# Side-chain substitutions in a minibinder against a peptidase C39-like protein

The starting design was a helical minibinder of 80 residues, directed at a peptidase C39-like domain-containing protein from Paenibacillaceae.

Target sequence: MSKLVYYSQEDARWKNVLYSIRNDKTQTIGTSACGPTSAAMAISTLSGNTVLPTTAATYAIAKGFRTPDNGTSWGYFGSIAKQYGLICKQTGSLAEVKEALGAGKLVIASMGKGHFTGGGHYVLLVGINTEKGIAWIDVYDPNHDNTKYGSDGLINQGIRNDGKVTAKETVFKNEAKQYWIFSKLVKEEPEMKKADADGIIAYLKLAHGFAKTVAEKKEIGRLADTVREASGQAKQNG

Starting binder sequence: SLVEMAEELYKIVMSGKYSAEEKLEAIREFKEIVRREAEKGDPKVQEAYKDAKTIEYFFYNGNFEATRMLLKFLIILLSQ

This is the structural model for those sequences.
């Protein structure tokens, strides 16, 4: 429901802030914090809290997720999501990722060598569009001026160096190492109580009796069976 | 009126203009309005509240055909 939030890890406000457990001046948010920057974007979009890359990076260090030389460890995303009241599901499945993006969820991808990086990089996936049977994924890249995209047509930049690109799904199929699906925590999950289901089924039986066509009667019967199954009851209409 | 609110909810939920989260919020807002009205004791409105909870359940779980059909039956119920 919130407007999408974009952060560049190279923004002048934080690019030179240290992101290191050993005071290594080459390890800054601008050089090394693609994971925390991607998380900051997801959390700021979903949680109703504004979380800057500085806050996300501080959390990673404080909780032990900044590795000595290899960026941000994979345990980070579940931990920081929980801190801000979000659900995080780790998966290796592009099929699950595509379904999540279609449902309006956000996904962080760990990318290996290829169109986003020479070695390792995190990006935020923010949308999906299917054209002529081909899925294209909308990407917020915290490295806004990334030079790895290439010229083979698999990454489409609109405005150059704004970090917002569209990538063909095959880039993720071939190059992604792991994914984290971020979504809002719903405080109460709806449940189908038998008493509620019984009331609806009784009403649907009356509607069935008054329905004017065979097609309507069949549709009502199917709906009643759907409600029965959701409440743990047996189908009655085949 | 509750029926006018249910008709507006139907338009929102069936529209391509809103995110899934916006649609779920609209369902939950409607459910709360119906819950408050059901406290007044009208059995029709009490049944409508059960329908609203069930609509929320199917929408949350991705059964949009059941969501659509139950919204239509809710409007019929409230129109009587």
């Amino acid at each position: 429901m919130s407007k999408l939030v974009y952060y560049s890890q190279e923004d002048a406000r934080w690019k030179n802030v240290l992101y290191s457990i050993r005071n290594d001046k080459t390890q800054t948010i601008g050089t090394s914090a693609c994971g925390p920057t991607s998380a900051a974007m997801a959390i700021s979009t979903l949680s109703g809290n504004t979380v800057l890359p500085t806050t996300a990076a501080t959390y990673a260090i404080a909780k032990g997720f900044r590795t000595p030389d290899n960026g941000t460890s994979w345990g980070y995303f579940g931990s920081i999501a929980k801190q801000y009241g979000l659900i995080c599901k780790q998966t290796g499945s592009l099929a699950e990722v595509k379904e999540a993006l279609g449902a309006g969820k956000l996904v962080i991808a760990s990318m290996g060598k290829g169109h986003f990086t020479g070695g390792g990089h995190y990006v935020l996936l923010v949308g999906i569009n299917t054209e002529k049977g081909i899925a294209w994924i909308d990407v917020y890249d915290p490295n806004h001026d990334n030079t790895k995209y290439g010229s083979d047509g698999l990454i489409n930049q609109g405005i150059r160096n704004d970090g917002k690109v569209t990538a063909k799904e095959t880039v993720f199929k071939n190059e992604a190492k792991q994914y984290w699906i971020f979504s809002k925590l719903v405080k109460e999950e709806p449940e189908m109580k038998k008493a509620d289901a019984d009331g609806i089924i009784a009403y649907l039986k009356l509607a069935h009796g008054f329905a004017k066509t065979v097609a309507e009667k069949k549709e009502i019967g199917r709906l009643a069976d759907t409600v029965r199954e959701a409440s743990g009851q047996a189908k009655q209409n085949g | 009126s509750l029926v006018e609110m249910a008709e507006e909810l139907y338009k929102i939920v069936m529209s391509g203009k809103y995110s899934a989260e916006e649609k779920l919020e609209a369902i939950r807002e409607f459910k709360e309005i119906v819950r408050r009205e059901a406290e007044k004791g009208d059995p029709k409105v009490q049944e409508a509240y059960k329908d609203a909870k069930t609509i929320e359940y199917f929408f949350y779980n991705g059964n949009f055909e059941a969501t659509r059909m139950l919204l239509k039956f809710l409007i019929i119920l409230l129109s009587q």

All structures and effects described here were computed, not measured by experiment.

The binder laid helices 3 and 4 against the target's C-terminal helices and the loop preceding them. On helix 3, E56, Y57 and Y60 followed the loop around target P190, F58 reached target M192 and V227, and K53 paired with target D196. On helix 4, M69, L70 and F73 gathered around target L223, while R68 paired with target E219. Each trial was compared with the incumbent, the best design up to that point.

## Trial 1: E56G, F58I and A66E

For this variant, the interface was predicted to bind worse. No reliable pose emerged. E56 had rested on target P190, F58 on target M192, T226, V227 and A230, and A66 had grazed target L223 and T226. Lost packing or a charge beside nonpolar surface could be responsible, but the effects were not separated.

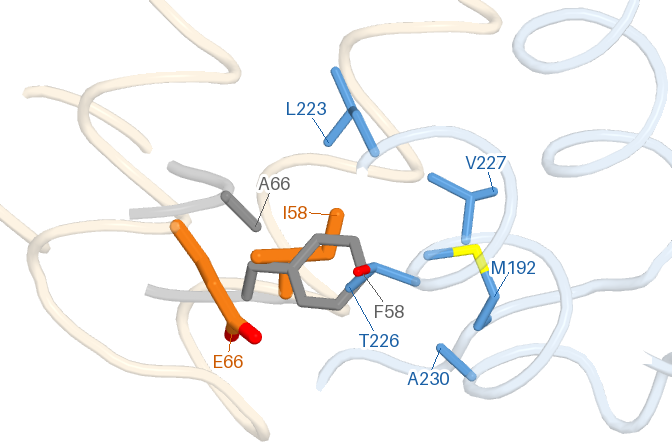
F58I and A66E, overlaid on the earlier pose, with old side chains gray, new ones orange, and target M192, L223, T226, V227 and A230 blue. Dashes in these pictures mark polar contacts in a single prediction; the text follows the consensus of the predictions, so the two can differ.

## Trial 2: E65D

What E65D did, basically, was leave predicted binding as it was. On helix 4, E65 had sat near the like-charged target E219, whereas the shorter aspartate formed a salt bridge with target R222. That more attractive pairing was not enough to displace the incumbent.

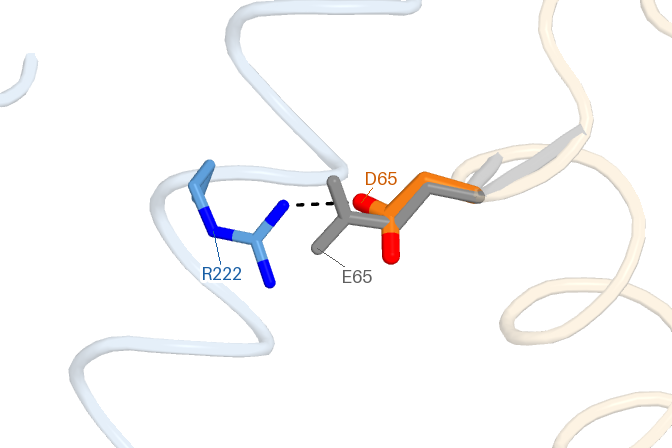
E65D beside target R222, with the old binder overlaid on the new pose.

## Trial 3: L70M

Predicted binding deteriorated after L70M. Leucine had packed from helix 4 against target L223, and the variant could not be placed with confidence. Since methionine is also hydrophobic, leucine's compact, branched shape may have mattered.

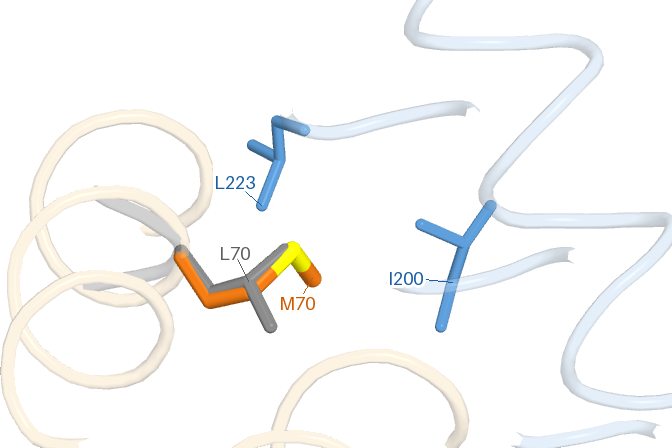
L70M on the earlier pose, near target I200 and L223.

## Trial 4: L70W

It would seem that L70W left predicted affinity lower. No dependable arrangement of the complex was found. The bulky indole plausibly fitted poorly where leucine had met target L223.

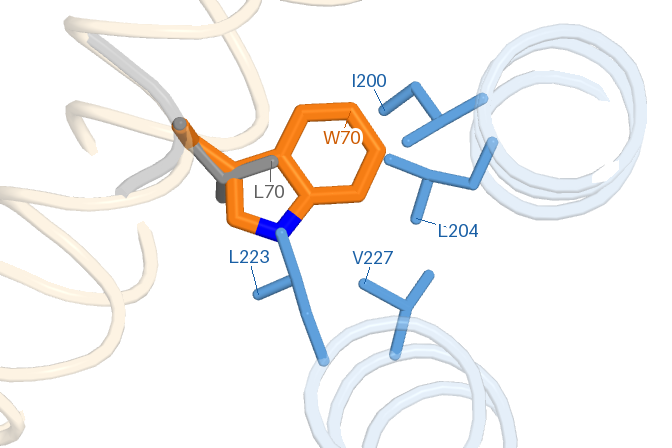
L70W on the earlier pose, among target I200, L204, L223 and V227.

## Trial 5: E56M

Per the model, E56M probably impaired recognition of the target. The helix 3 glutamate had lain against target P190, and the variant's placement was uncertain. Methionine can also pack on proline, so the contacts did not explain the loss.

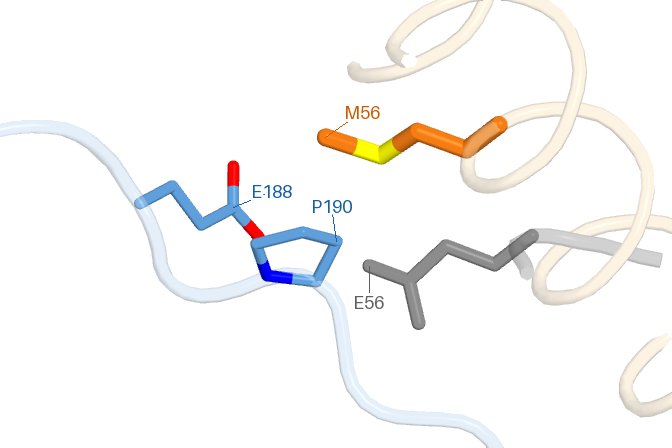
E56M beside target E188 and P190.

## Trial 6: E47L

For predicted binding, E47L was highly beneficial. The helix 3 glutamate had only brushed target G199, I200 and Y203, whereas leucine packed against G199 and Y203. A nonpolar side chain probably suited this uncharged helical face, where glycine leaves room for close approach. Target I200 also exchanged its contact with binder T54 for contacts with K50 and D51. The variant became the incumbent.

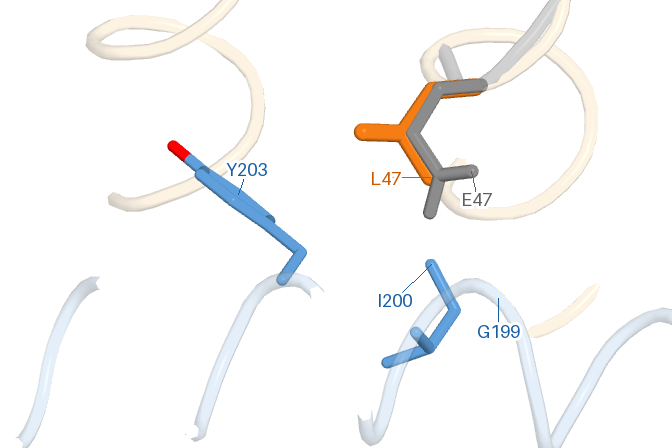
E47L with target G199, I200 and Y203, the old binder overlaid on the new pose.

## Trial 7: D51F

The D51F variant was predicted to bind better. Aspartate on helix 3 had held a charge against target I200. Phenylalanine contacted both I200 and target Y203, probably a better match for their aliphatic and aromatic surfaces. Elsewhere, binder E21 gained a salt bridge to target K187. D51F joined E47L in the incumbent.

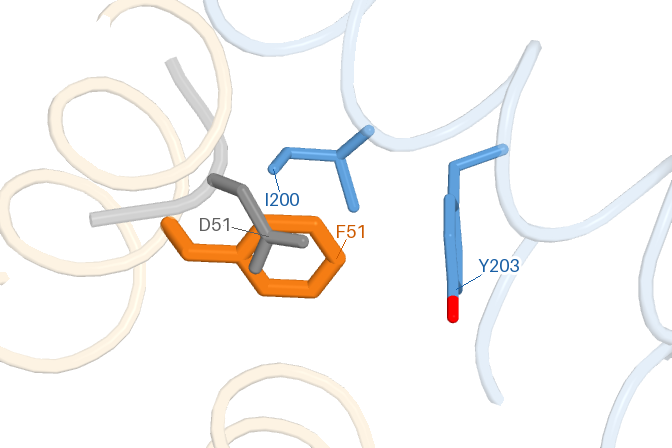
D51F with target I200 and Y203.

## Trial 8: K53M

What K53M did was reduce predicted binding. Methionine preserved the packing from helix 3 onto target D196 but could not form lysine's salt bridge, which suggests that the charge itself was useful.

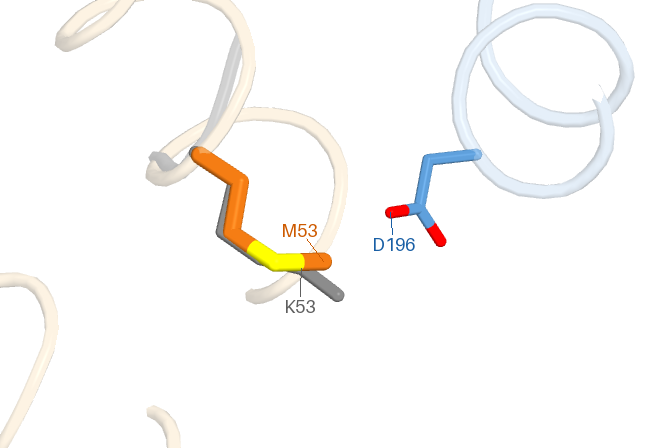
K53M beside target D196.

## Trial 9: K50S, Y60D and F64L

Computed binding deteriorated sharply after K50S, Y60D and F64L, and no trustworthy pose remained. K50 had contacted target D196, Y60 had covered target L185, E189 and P190, and F64 had skimmed target Y84 and G85. Replacing a ring with a carboxylate beside an acidic loop is a plausible cause, although Y60D was not tested alone.

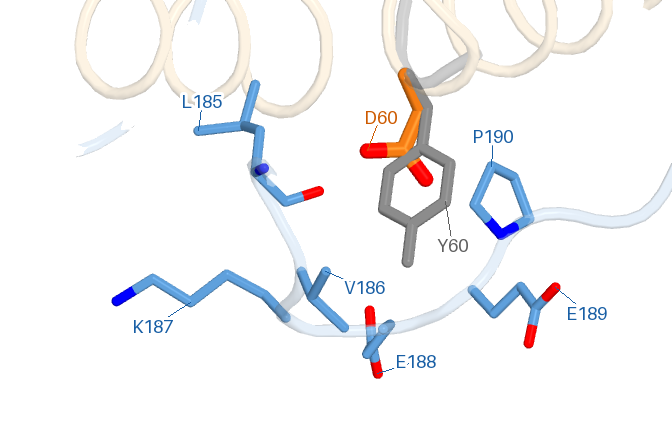
Y60D on the earlier pose, along the target stretch from L185 to P190.

## Trial 10: L77E

L77E seemed to leave predicted affinity where it was. Glutamate, near the end of helix 4, still lay against target Y203, presumably through its methylene groups. The bridge from binder E21 to target K187 disappeared without evident cost. The incumbent stayed.

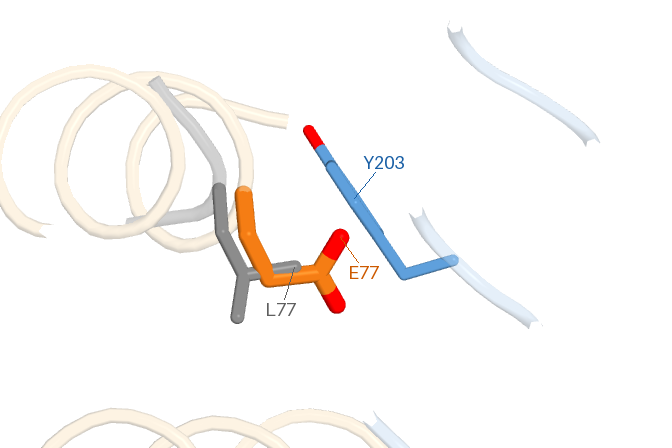
L77E beside target Y203.

## Trial 11: Y57M

Per the model, Y57M severely impaired recognition. The helix 3 tyrosine had contacted target E191, M192 and A230. Methionine kept the latter two but traded E191 for target P190, and binder K53 lost its packing on target D196. Modest contact changes thus accompanied a large penalty, perhaps because a flexible chain could not fill the space of a broad ring.

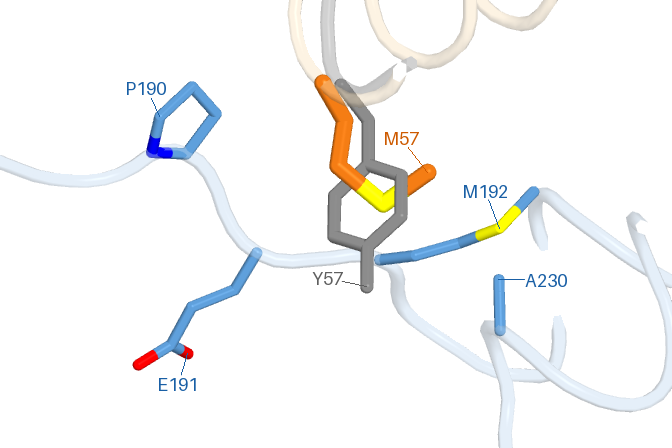
Y57M among target P190, E191, M192 and A230.

## Trial 12: R28F, T54G and N61K

For modelled binding, R28F, T54G and N61K together were beneficial. On helix 2, R28 had hydrogen-bonded to the backbone of target E188, while phenylalanine only grazed target L185. On helix 3, glycine gave up most of threonine's contact with target M192 and I200, and position 61 had no consistent partner before or after.

The pose shifted, and binder F58 gained packing on target M192. Resettling may explain the improvement, but no single substitution can be credited. All three entered the incumbent.

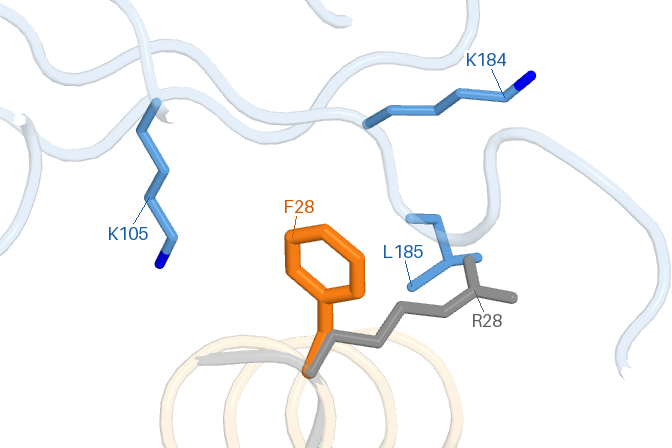
R28F near target K105, K184 and L185, with the old binder overlaid on the new pose.

## Trial 13: L70Y

For the L70Y variant, the interface was predicted to bind far worse. Tyrosine kept leucine's contact with target L223, reached target I200 and L204, and hydrogen-bonded to target T226 and the L223 backbone. However, the binder moved, separating its R68 and M69 from target E219 and its L24 from target L185. Accommodating the larger side chain apparently cost more than its new contacts returned.

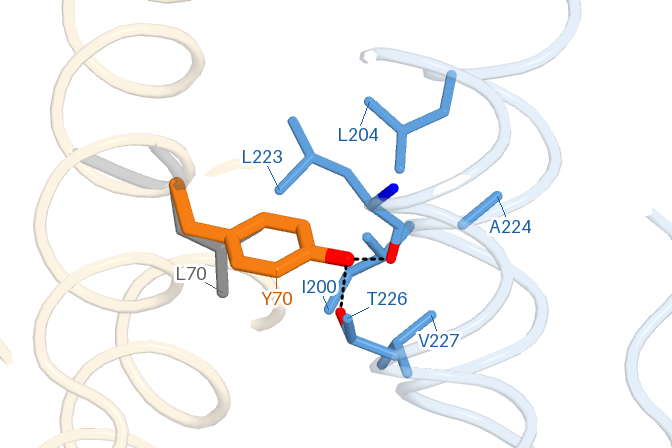
L70Y among target I200, L204, L223 and T226, with the old binder overlaid on the new pose.

## Trial 14: M69K

M69K basically left predicted binding unchanged. The helix 4 lysine retained contact with target L223 and formed a salt bridge to target E219, while binder R68 lost its own. One bridge seemingly replaced another, and the incumbent stayed.

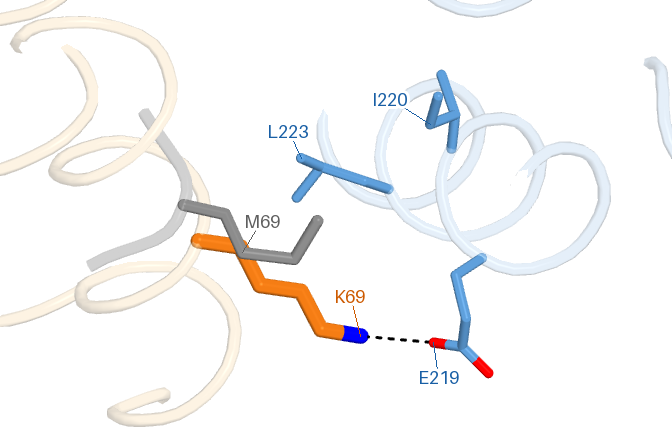
M69K with target E219, I220 and L223.

## Trial 15: L77V

Predicted binding remained comparable after L77V, which was not kept. Valine still reached target Y203, as leucine and glutamate had, suggesting an undemanding contact.

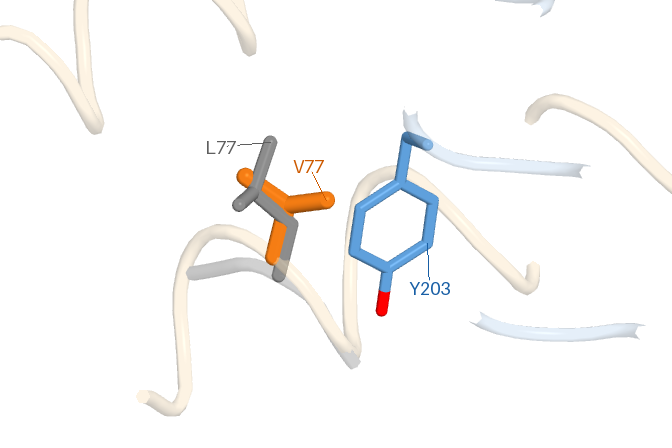
L77V beside target Y203, with the old binder overlaid on the new pose.

## Trial 16: R36K, E56L and M69L

It would seem that these substitutions left expected affinity where it was. Position 36 made no lasting target contact, L56 still met target P190, and L69 still met target E219 and L223. Binder K72 gained a salt bridge to target E219. Preserved packing may explain the tolerance, and none of the three was carried forward.

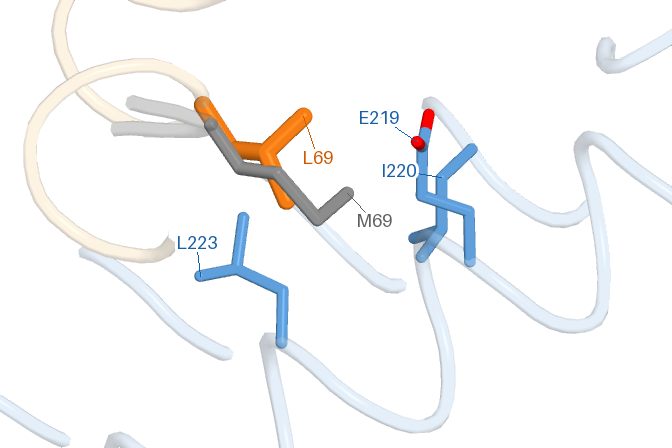
M69L with target E219, I220 and L223.

## Trial 17: L47K, A66R and L70H

Per the model, this combination greatly impaired recognition, leaving no credible pose. L47 had covered target G199 and Y203, A66 had lightly touched target L223 and T226, and L70 had leaned on L223. Charged or polar groups probably suited these largely nonpolar surfaces poorly, though their individual shares are unknown.

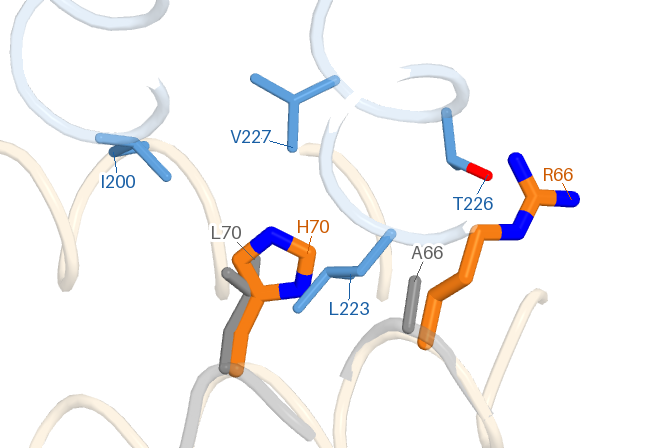
A66R and L70H on the earlier pose, near target I200, L223, T226 and V227.

## Trial 18: R36K

For predicted binding, R36K alone was neutral. Neither side chain engaged the target consistently from helix 2, and the positive charge was conserved. The incumbent stayed.

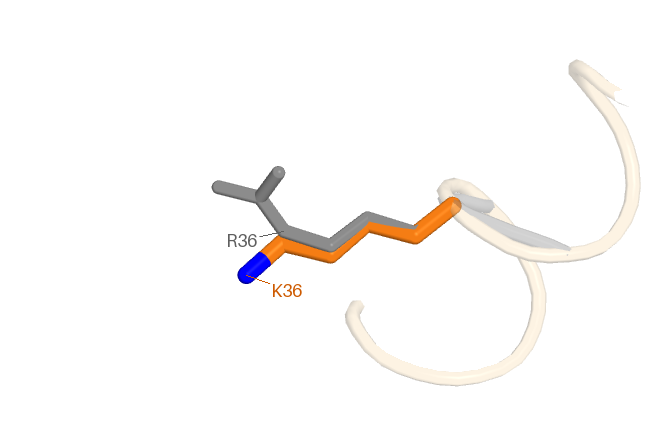
R36K, with the old binder overlaid on the new pose and no target residue near enough to draw.

## The final design and what the target favors

The best design came from trial 12 and carried R28F, E47L, D51F, T54G and N61K. It was predicted to bind far better than the start, with a confidently modelled interface.

Final binder sequence: SLVEMAEELYKIVMSGKYSAEEKLEAIFEFKEIVRREAEKGDPKVQLAYKFAKGIEYFFYKGNFEATRMLLKFLIILLSQ

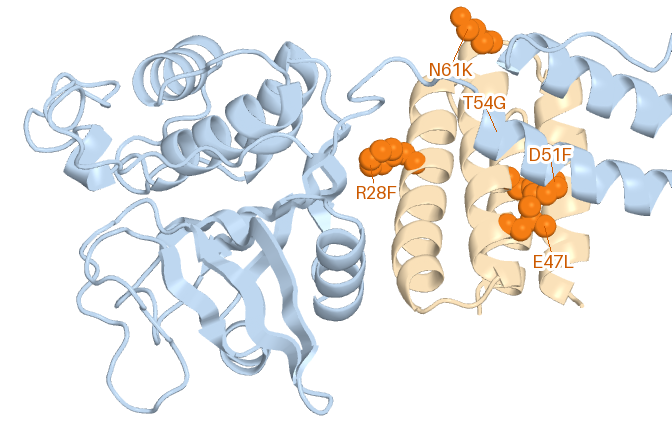
The final complex, with the target pale blue, the binder pale orange and side chains that differ from the start as orange spheres.

The predictions favored hydrophobic coverage of target G199, I200 and Y203, supplied by leucine at binder position 47 and phenylalanine at 51. They also favored tyrosine at 57 against the target loop, a positive charge at 53 opposite target D196, and leucine at 70 against target L223. Binder F58, Y60 and F73 supplied further aromatic packing, although none was tested individually.

The predictions argued against methionine at binder positions 53, 56, 57 or 70, and against large rings at 70, even when they added contacts. Positions 36, 65, 69 and 77 tolerated the alternatives tried. Overall, well-fitted nonpolar side chains on the target's nonpolar surface were favored, while new salt bridges from helix 4 brought no clear gain.